# Substitutions in a minibinder against a Micromonospora PE family protein

Target, a Micromonospora PE family protein or one domain of it: MTEQSVLANLGQFEWDSTESVSYEVAIEAVSQAVAAITPLIATARQQDNDAAVAELINLRKQCIAARNELRPTDHQAIADATQHYRNLAEQLGRRAA

Starting binder, 72 residues: SLRKIFDKAVSIIKEKAEEVKDRSSEEKLKMRYKARKFMLYTVSLVEQIVSDKDAIADFRSDLNDAIDRLFQ

Backbone model:
Amino acid sequence: MTEQSVLANLGQFEWDSTESVSYEVAIEAVSQAVAAITPLIATARQQDNDAAVAELINLRKQCIAARNELRPTDHQAIADATQHYRNLAEQLGRRAA
Amino acid sequence: SLRKIFDKAVSIIKEKAEEVKDRSSEEKLKMRYKARKFMLYTVSLVEQIVSDKDAIADFRSDLNDAIDRLFQ
Repeated sequence: MTEQSVLANLGQFEWDSTESVSYEVAIEAVSQAVAAITPLIATARQQDNDAAVAELINLRKQCIAARNELRPTDHQAIADATQHYRNLAEQLGRRAA
Repeated sequence: SLRKIFDKAVSIIKEKAEEVKDRSSEEKLKMRYKARKFMLYTVSLVEQIVSDKDAIADFRSDLNDAIDRLFQ
């Protein structure tokens, strides 16, 4: 397969949702947790709390790394990530309130 | 190059995000899921022409970030 073949095939994707979305749900959960960290970093910076800023930046990096490592064929990891990152995003959202 | 593939994938996802920008939260979320399926499809094609696993991981991460931005 060539680069030009890849470009041509991108337009052939079926945008119907006839398949399971369990991987996509897990990825969304991680992405929501990442988004929830951003306002906490801003608050910690306003409070001049360098330790909290460093911890929150590291947590965000860990979430992004976990998202990149998640494979669509690893169903147990998908289920675990969905539960874990939904709980994390909820906890982080309460702390920002 | 991966940049051309990335730019075309983002362009396609952007068109889909525009289709739903004025729709309900449920319709927007369904399109975000479809966009992530499209991202997986794109990555599966890239994996056939690139063997560098770190480059593929960065490509996938960048597409996930783009989806997040386009559907805000």

The site spans a largely hydrophobic N-terminal helix (Val6, Leu7, Leu10), a loop bearing Phe13 and Trp15, an acidic stretch (Glu19, Glu24, Glu28) and a polar patch (Arg67, Asn68). The binder's first helix meets the hydrophobic end, its second runs across to the acidic stretch, and its third faces the polar patch.

All structures and binding effects here are computed, not measured. Substituted positions are the binder's; residues in three-letter form are the target's unless marked otherwise.

## Variant 1

Lysine 16, which rests against Trp15, changes to phenylalanine. This is predicted to strengthen binding greatly, and the variant becomes the running best. The new ring only grazes Phe13, while binder Ile12 and Met31 lose contact with Trp15, so the contacts do not explain the gain.

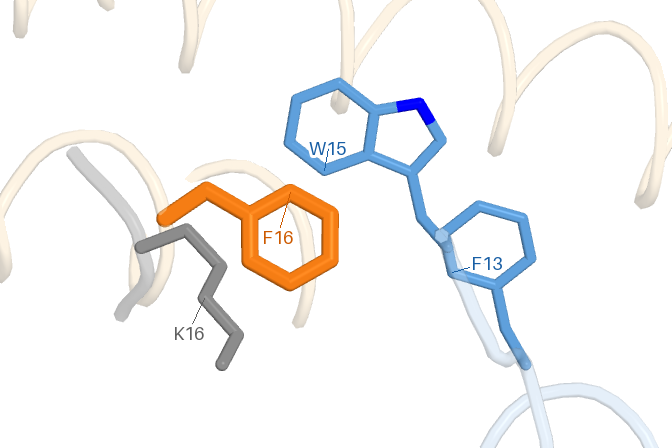
Lysine 16 to phenylalanine near Phe13 and Trp15, with the old side chain gray, the new one orange and target residues blue. In every panel, a dashed line is a polar contact in that particular model; the description keeps to bonds found in a majority of the models.

## Variant 2

Arginine 32, salt-bridged to Glu28, changes to lysine; tyrosine 33, against Val21, Glu24 and Val25, to alanine; and asparagine 64, against Arg67, to histidine. Predicted binding strengthens greatly, and all three are carried forward. The lysine pairs with both Glu24 and Glu28, the alanine touches Glu19 and Glu24, and the histidine adds Ile27. Better charge pairing may contribute, although no substitution is isolated.

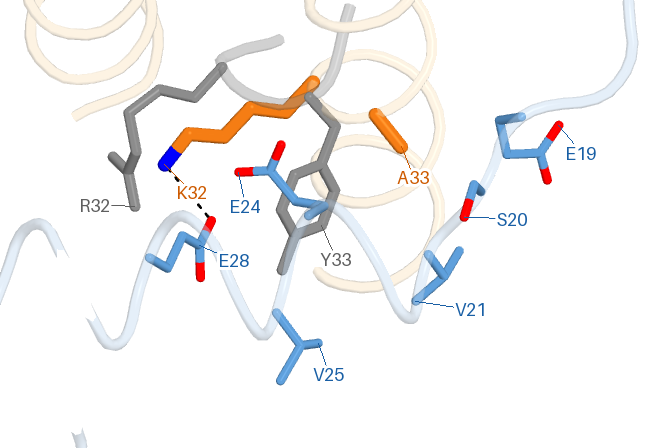
Tyrosine 33 to alanine and arginine 32 to lysine, near Glu19, Glu24 and Glu28.

## Variant 3

Arginine 36 changes to phenylalanine, lysine 37 to valine and tyrosine 41 to tryptophan. The originals make, respectively, a salt bridge to Glu24 and hydrogen bonds to the Thr18 and Asn9 backbones. The set is predicted to weaken binding sharply. The binder cannot be placed reliably, possibly because these polar anchors vanish together.

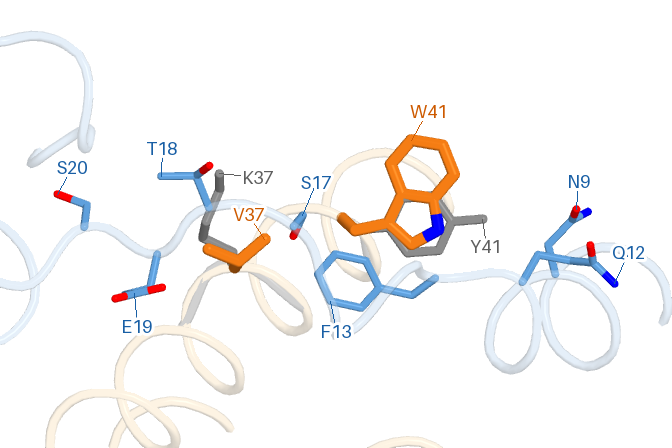
Lysine 37 to valine and tyrosine 41 to tryptophan, overlaid near Asn9, Phe13 and Thr18.

## Variant 4

Phenylalanine 16, beside Trp15 in the running best, changes to valine; arginine 36, against Tyr23, Glu24 and Ile27, to glycine; and phenylalanine 38, among Leu10, Phe13 and Trp15, to leucine. Modelled binding is far weaker. The binder sits differently, with the valine on Phe13, the leucine on Ser17 and the glycine lacking a stable partner. Lost aromatic packing and a lost salt bridge could both underlie the shift.

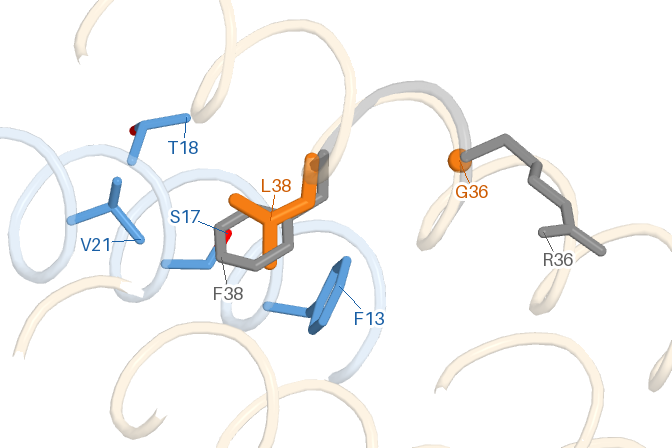
Phenylalanine 38 to leucine and arginine 36 to glycine, overlaid near Phe13 and Ser17.

## Variant 5

Lysine 30, touching Glu19, changes to isoleucine; lysine 34, hydrogen-bonded to the Trp15 backbone, to leucine; and tyrosine 41, against Asn9 and Phe13, to histidine. Together they are predicted to weaken binding greatly. The histidine preserves the bond to Asn9, but the leucine merely touches Trp15 and the isoleucine brushes Val21. Removing two positive charges near Glu19 may be costly.

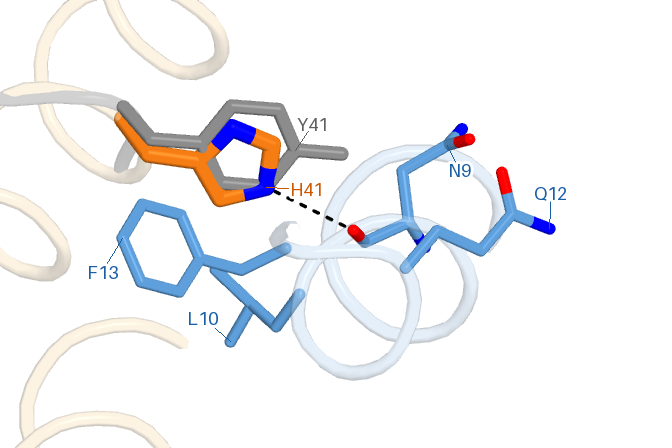
Tyrosine 41 to histidine, near Asn9 and Phe13.

## Variant 6

Phenylalanine 16, on Trp15, changes to lysine; alanine 33, on Glu19 and Glu24, to tyrosine; and arginine 60, on Asn68 and near Arg71, to valine. A large weakening is predicted. The lysine and valine retain Trp15 and Asn68, and the tyrosine gains contacts, including a hydrogen bond to Glu19. However, binder Asp68 loses its salt bridge to Arg67, so the ring's bulk may displace other parts of the interface.

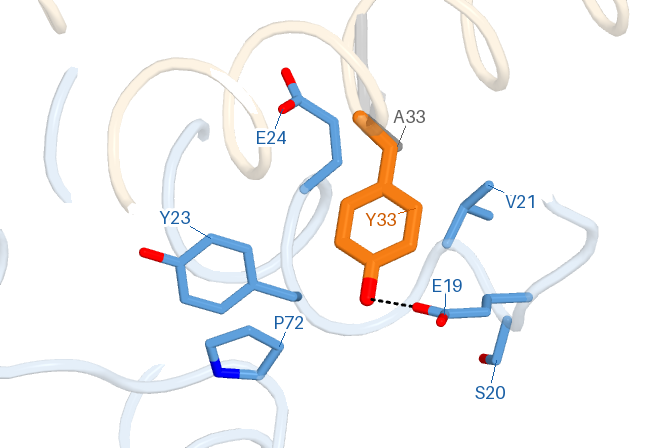
Alanine 33 to tyrosine, near Glu19, Tyr23 and Glu24.

## Variant 7

Lysine 32, paired with Glu24 and Glu28, changes to threonine; lysine 34, bonded to the Trp15 backbone, to arginine; and aspartate 65, paired with Arg67, to leucine. The combination is predicted to weaken binding severely. No dependable binding arrangement emerges, plausibly because two helices lose salt bridges at once.

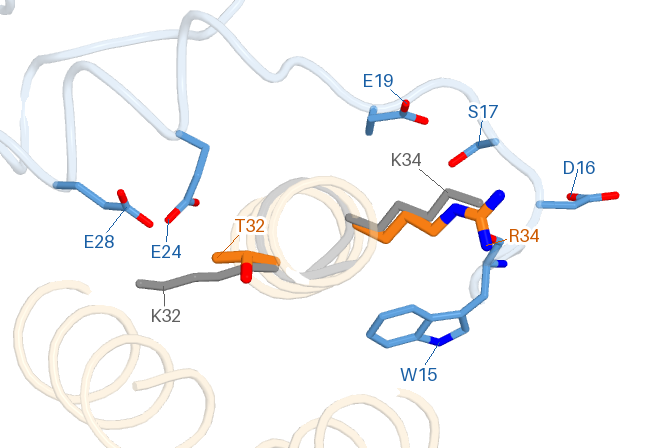
Lysine 34 to arginine and lysine 32 to threonine, overlaid near Trp15, Glu24 and Glu28.

## Variant 8

Phenylalanine 16, on Trp15, changes to lysine; lysine 37, on Phe13, Thr18 and Glu19, to asparagine; and arginine 60, on Asn68, to valine. This is predicted to strengthen binding and gives the new running best. The asparagine keeps the Phe13 contact and Thr18 backbone bond, the lysine retains Trp15, and the valine retains Asn68 without a positive charge near Arg71. Variant 6 shares the changes at 16 and 60, so the contrast points to alanine 33, asparagine 37 or both.

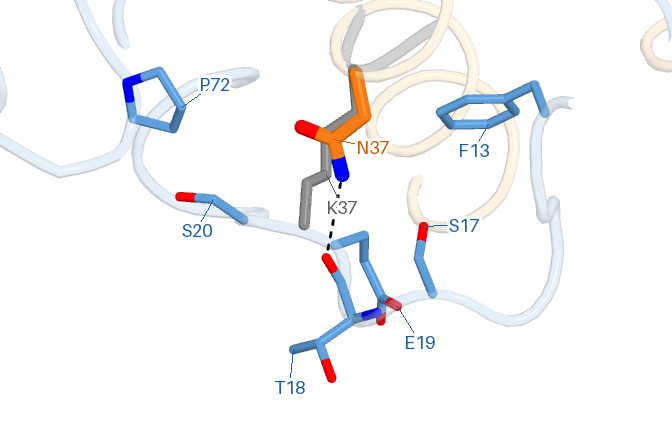
Lysine 37 to asparagine, near Phe13, Thr18 and Glu19.

## Variant 9

Lysine 32, the partner of Glu24 and Glu28, changes to glycine. This alone is predicted to weaken binding greatly. The glycine makes no lasting contact, and binder Leu29 slips from Val21 and Glu24 to Ser31. The salt bridges probably hold this region in register, though glycine may also destabilize the helix.

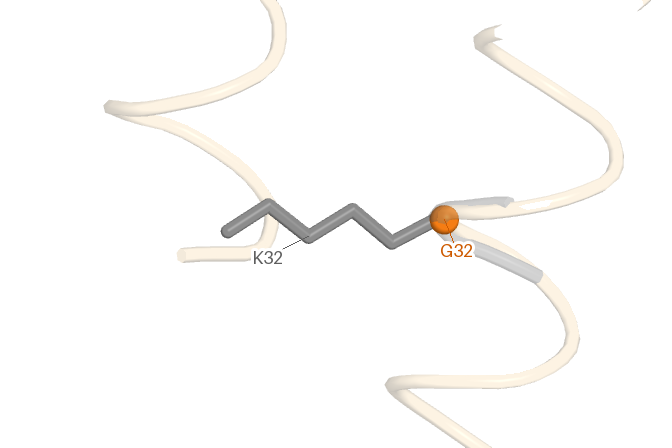
Lysine 32 to glycine, shown as an overlay.

## Variant 10

Lysine 32, paired with Glu24 and Glu28, changes to arginine; alanine 33, on Glu19, to phenylalanine; and asparagine 37, bonded to Thr18, to lysine. Predicted binding weakens markedly. The arginine pairs only with Glu24, the phenylalanine reaches Tyr23 and Pro72, and the lysine trades Thr18 for Ser17 and Glu19. As in variant 6, the extra contacts of a ring at 33 may not offset losses elsewhere.

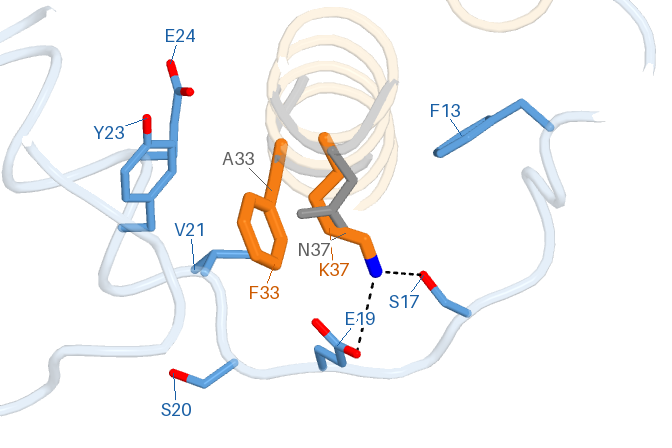
Alanine 33 to phenylalanine and asparagine 37 to lysine, near Ser17, Glu19 and Tyr23.

## Variant 11

Isoleucine 5, against Glu3, Val6 and Leu7, changes to tryptophan; arginine 36, paired with Glu24, to valine; and glutamine 48, on Met1, to phenylalanine. Binding is expected to be much weaker. The binder's placement becomes uncertain, perhaps through crowding at the target's N-terminal helix or loss of the salt bridge.

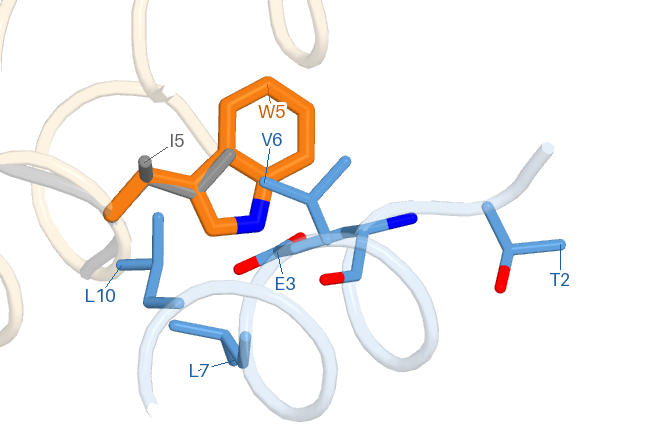
Isoleucine 5 to tryptophan, overlaid near Glu3, Val6 and Leu7.

## Variant 12

Serine 61, hydrogen-bonded to Arg67 through both backbone and side chain, changes to phenylalanine. The substitution is predicted to weaken binding greatly. The ring finds no stable partner, and binder Leu29 and Lys32 lose packing against Glu24. A small polar residue appears to suit this position.

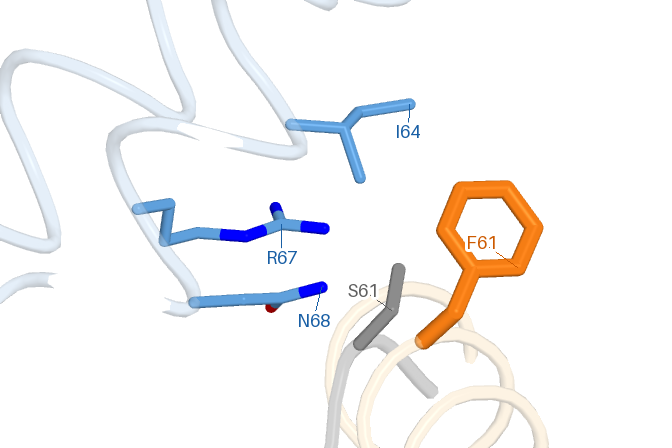
Serine 61 to phenylalanine, near Ile64, Arg67 and Asn68.

## Variant 13

Isoleucine 12, against Leu10 and Trp15, changes to valine; lysine 16, on Trp15, to methionine; and aspartate 65, paired with Arg67, to glycine. Computed binding weakens sharply. The methionine moves to Phe13, while the valine and glycine disengage. Reduced hydrophobic packing and the missing salt bridge are both plausible causes.

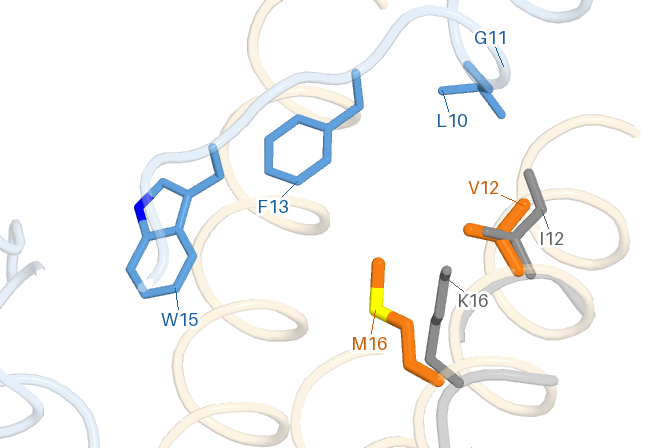
Isoleucine 12 to valine and lysine 16 to methionine, near Leu10, Phe13 and Trp15.

## Variant 14

Isoleucine 12, against Leu10 and Trp15, changes to tyrosine. Predicted binding is essentially unchanged, and the running best stands. The tyrosine keeps Leu10 and exchanges Trp15 for Gly11, suggesting room for a larger residue. Binder Lys8 loses its bond to the Leu7 backbone without evident net cost.

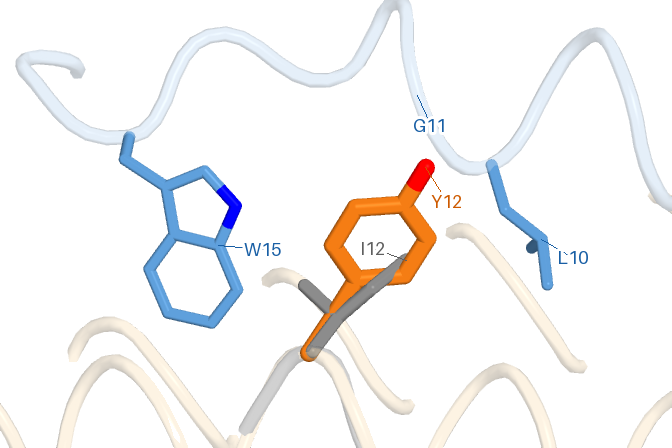
Isoleucine 12 to tyrosine, near Leu10, Gly11 and Trp15.

## Variant 15

Phenylalanine 38, among Leu10, Phe13 and Trp15, changes to arginine; alanine 57, whose backbone bonds to Asn68, to arginine; and aspartate 68, linked to Ser31 and Arg67, to glycine. These are predicted to weaken binding greatly. The complex cannot be modelled with confidence, perhaps because a charge enters the hydrophobic cluster while polar links disappear.

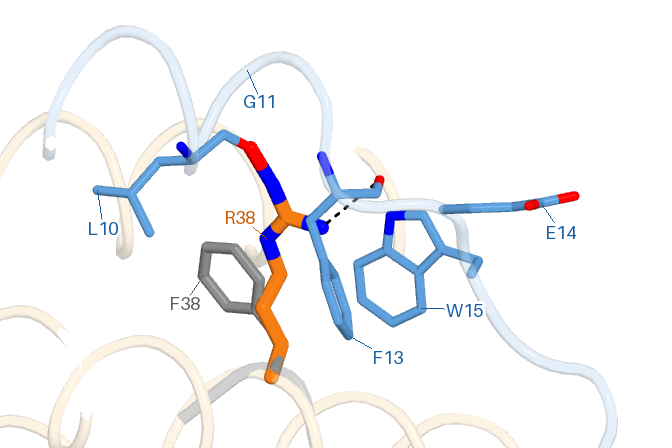
Phenylalanine 38 to arginine, near Leu10, Phe13 and Trp15.

## Variant 16

Alanine 9, which skims Leu10, changes to leucine; phenylalanine 38, in the hydrophobic cluster, to tyrosine; and histidine 64, on Ile27 and Arg67, to arginine. The prediction is far weaker binding. No reliable structure shows why, but the space around Leu10 may not accommodate added bulk or a hydroxyl.

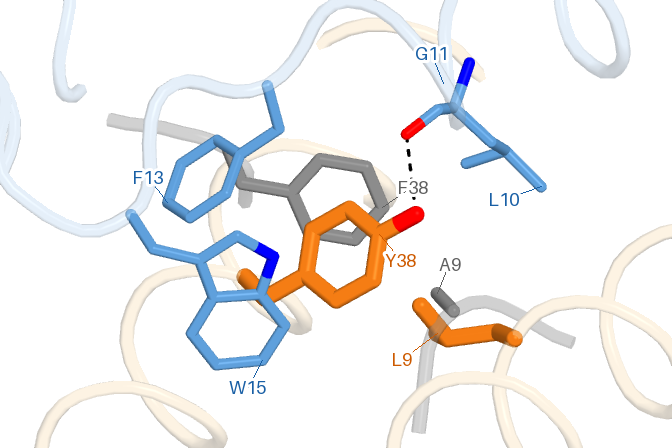
Phenylalanine 38 to tyrosine and alanine 9 to leucine, near Leu10, Phe13 and Trp15.

## Variant 17

Lysine 4, at the fringe of Glu3 and Leu7, changes to histidine; isoleucine 12, on Leu10 and Trp15, to methionine; and lysine 32, paired with Glu24 and Glu28, to histidine. The set is predicted to weaken binding greatly. Histidine 4 hydrogen-bonds to Glu3, the methionine keeps only Leu10, and histidine 32 loses hold of the target. Shorter and mostly uncharged, histidine probably cannot replace lysine at the acidic stretch.

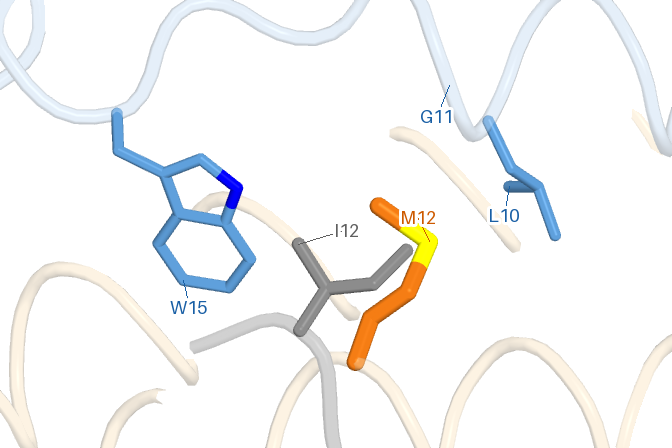
Isoleucine 12 to methionine, near Leu10 and Trp15.

## Final design and target preferences

Variant 8 is the best design overall: SLRKIFDKAVSIIKEKAEEVKDRSSEEKLKMKAKARNFMLYTVSLVEQIVSDKDAIADFVSDLHDAIDRLFQ

It carries arginine 32 to lysine, tyrosine 33 to alanine, lysine 37 to asparagine, arginine 60 to valine and asparagine 64 to histidine; position 16 returns to lysine. Its interface is confidently modelled, and its predicted binding is far stronger than the starting design's.

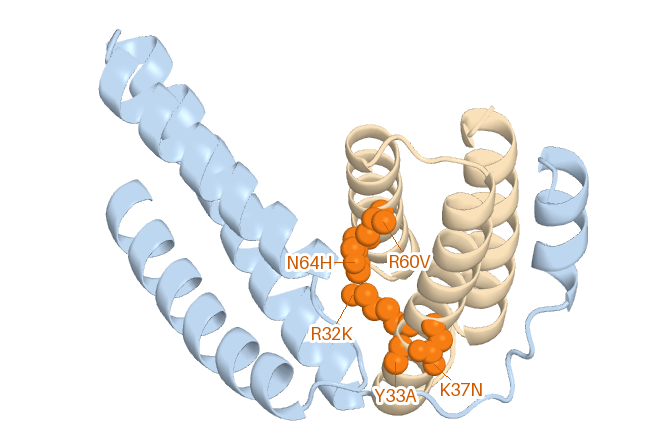
The final complex, with the target pale blue, the binder pale orange and side chains that differ from the start as orange spheres.

At the hydrophobic end, the predictions favor binder Phe38 among Leu10, Phe13 and Trp15, with isoleucine or tyrosine at 12. At the acidic stretch, they favor positive binder Lys32 and Arg36 alongside a small residue at 33. Binder Lys34, Asn37 and Tyr41 supply hydrogen bonds to the target backbone, while binder Ser61, Asp65 and Asp68 hold the target's Arg67.

Single substitutions support lysine 32 and serine 61 most directly; most other preferences are inferred from combined changes. The predictions argue against removing salt bridges, placing aromatic rings at 33 or 61, and making position 38 smaller or more polar.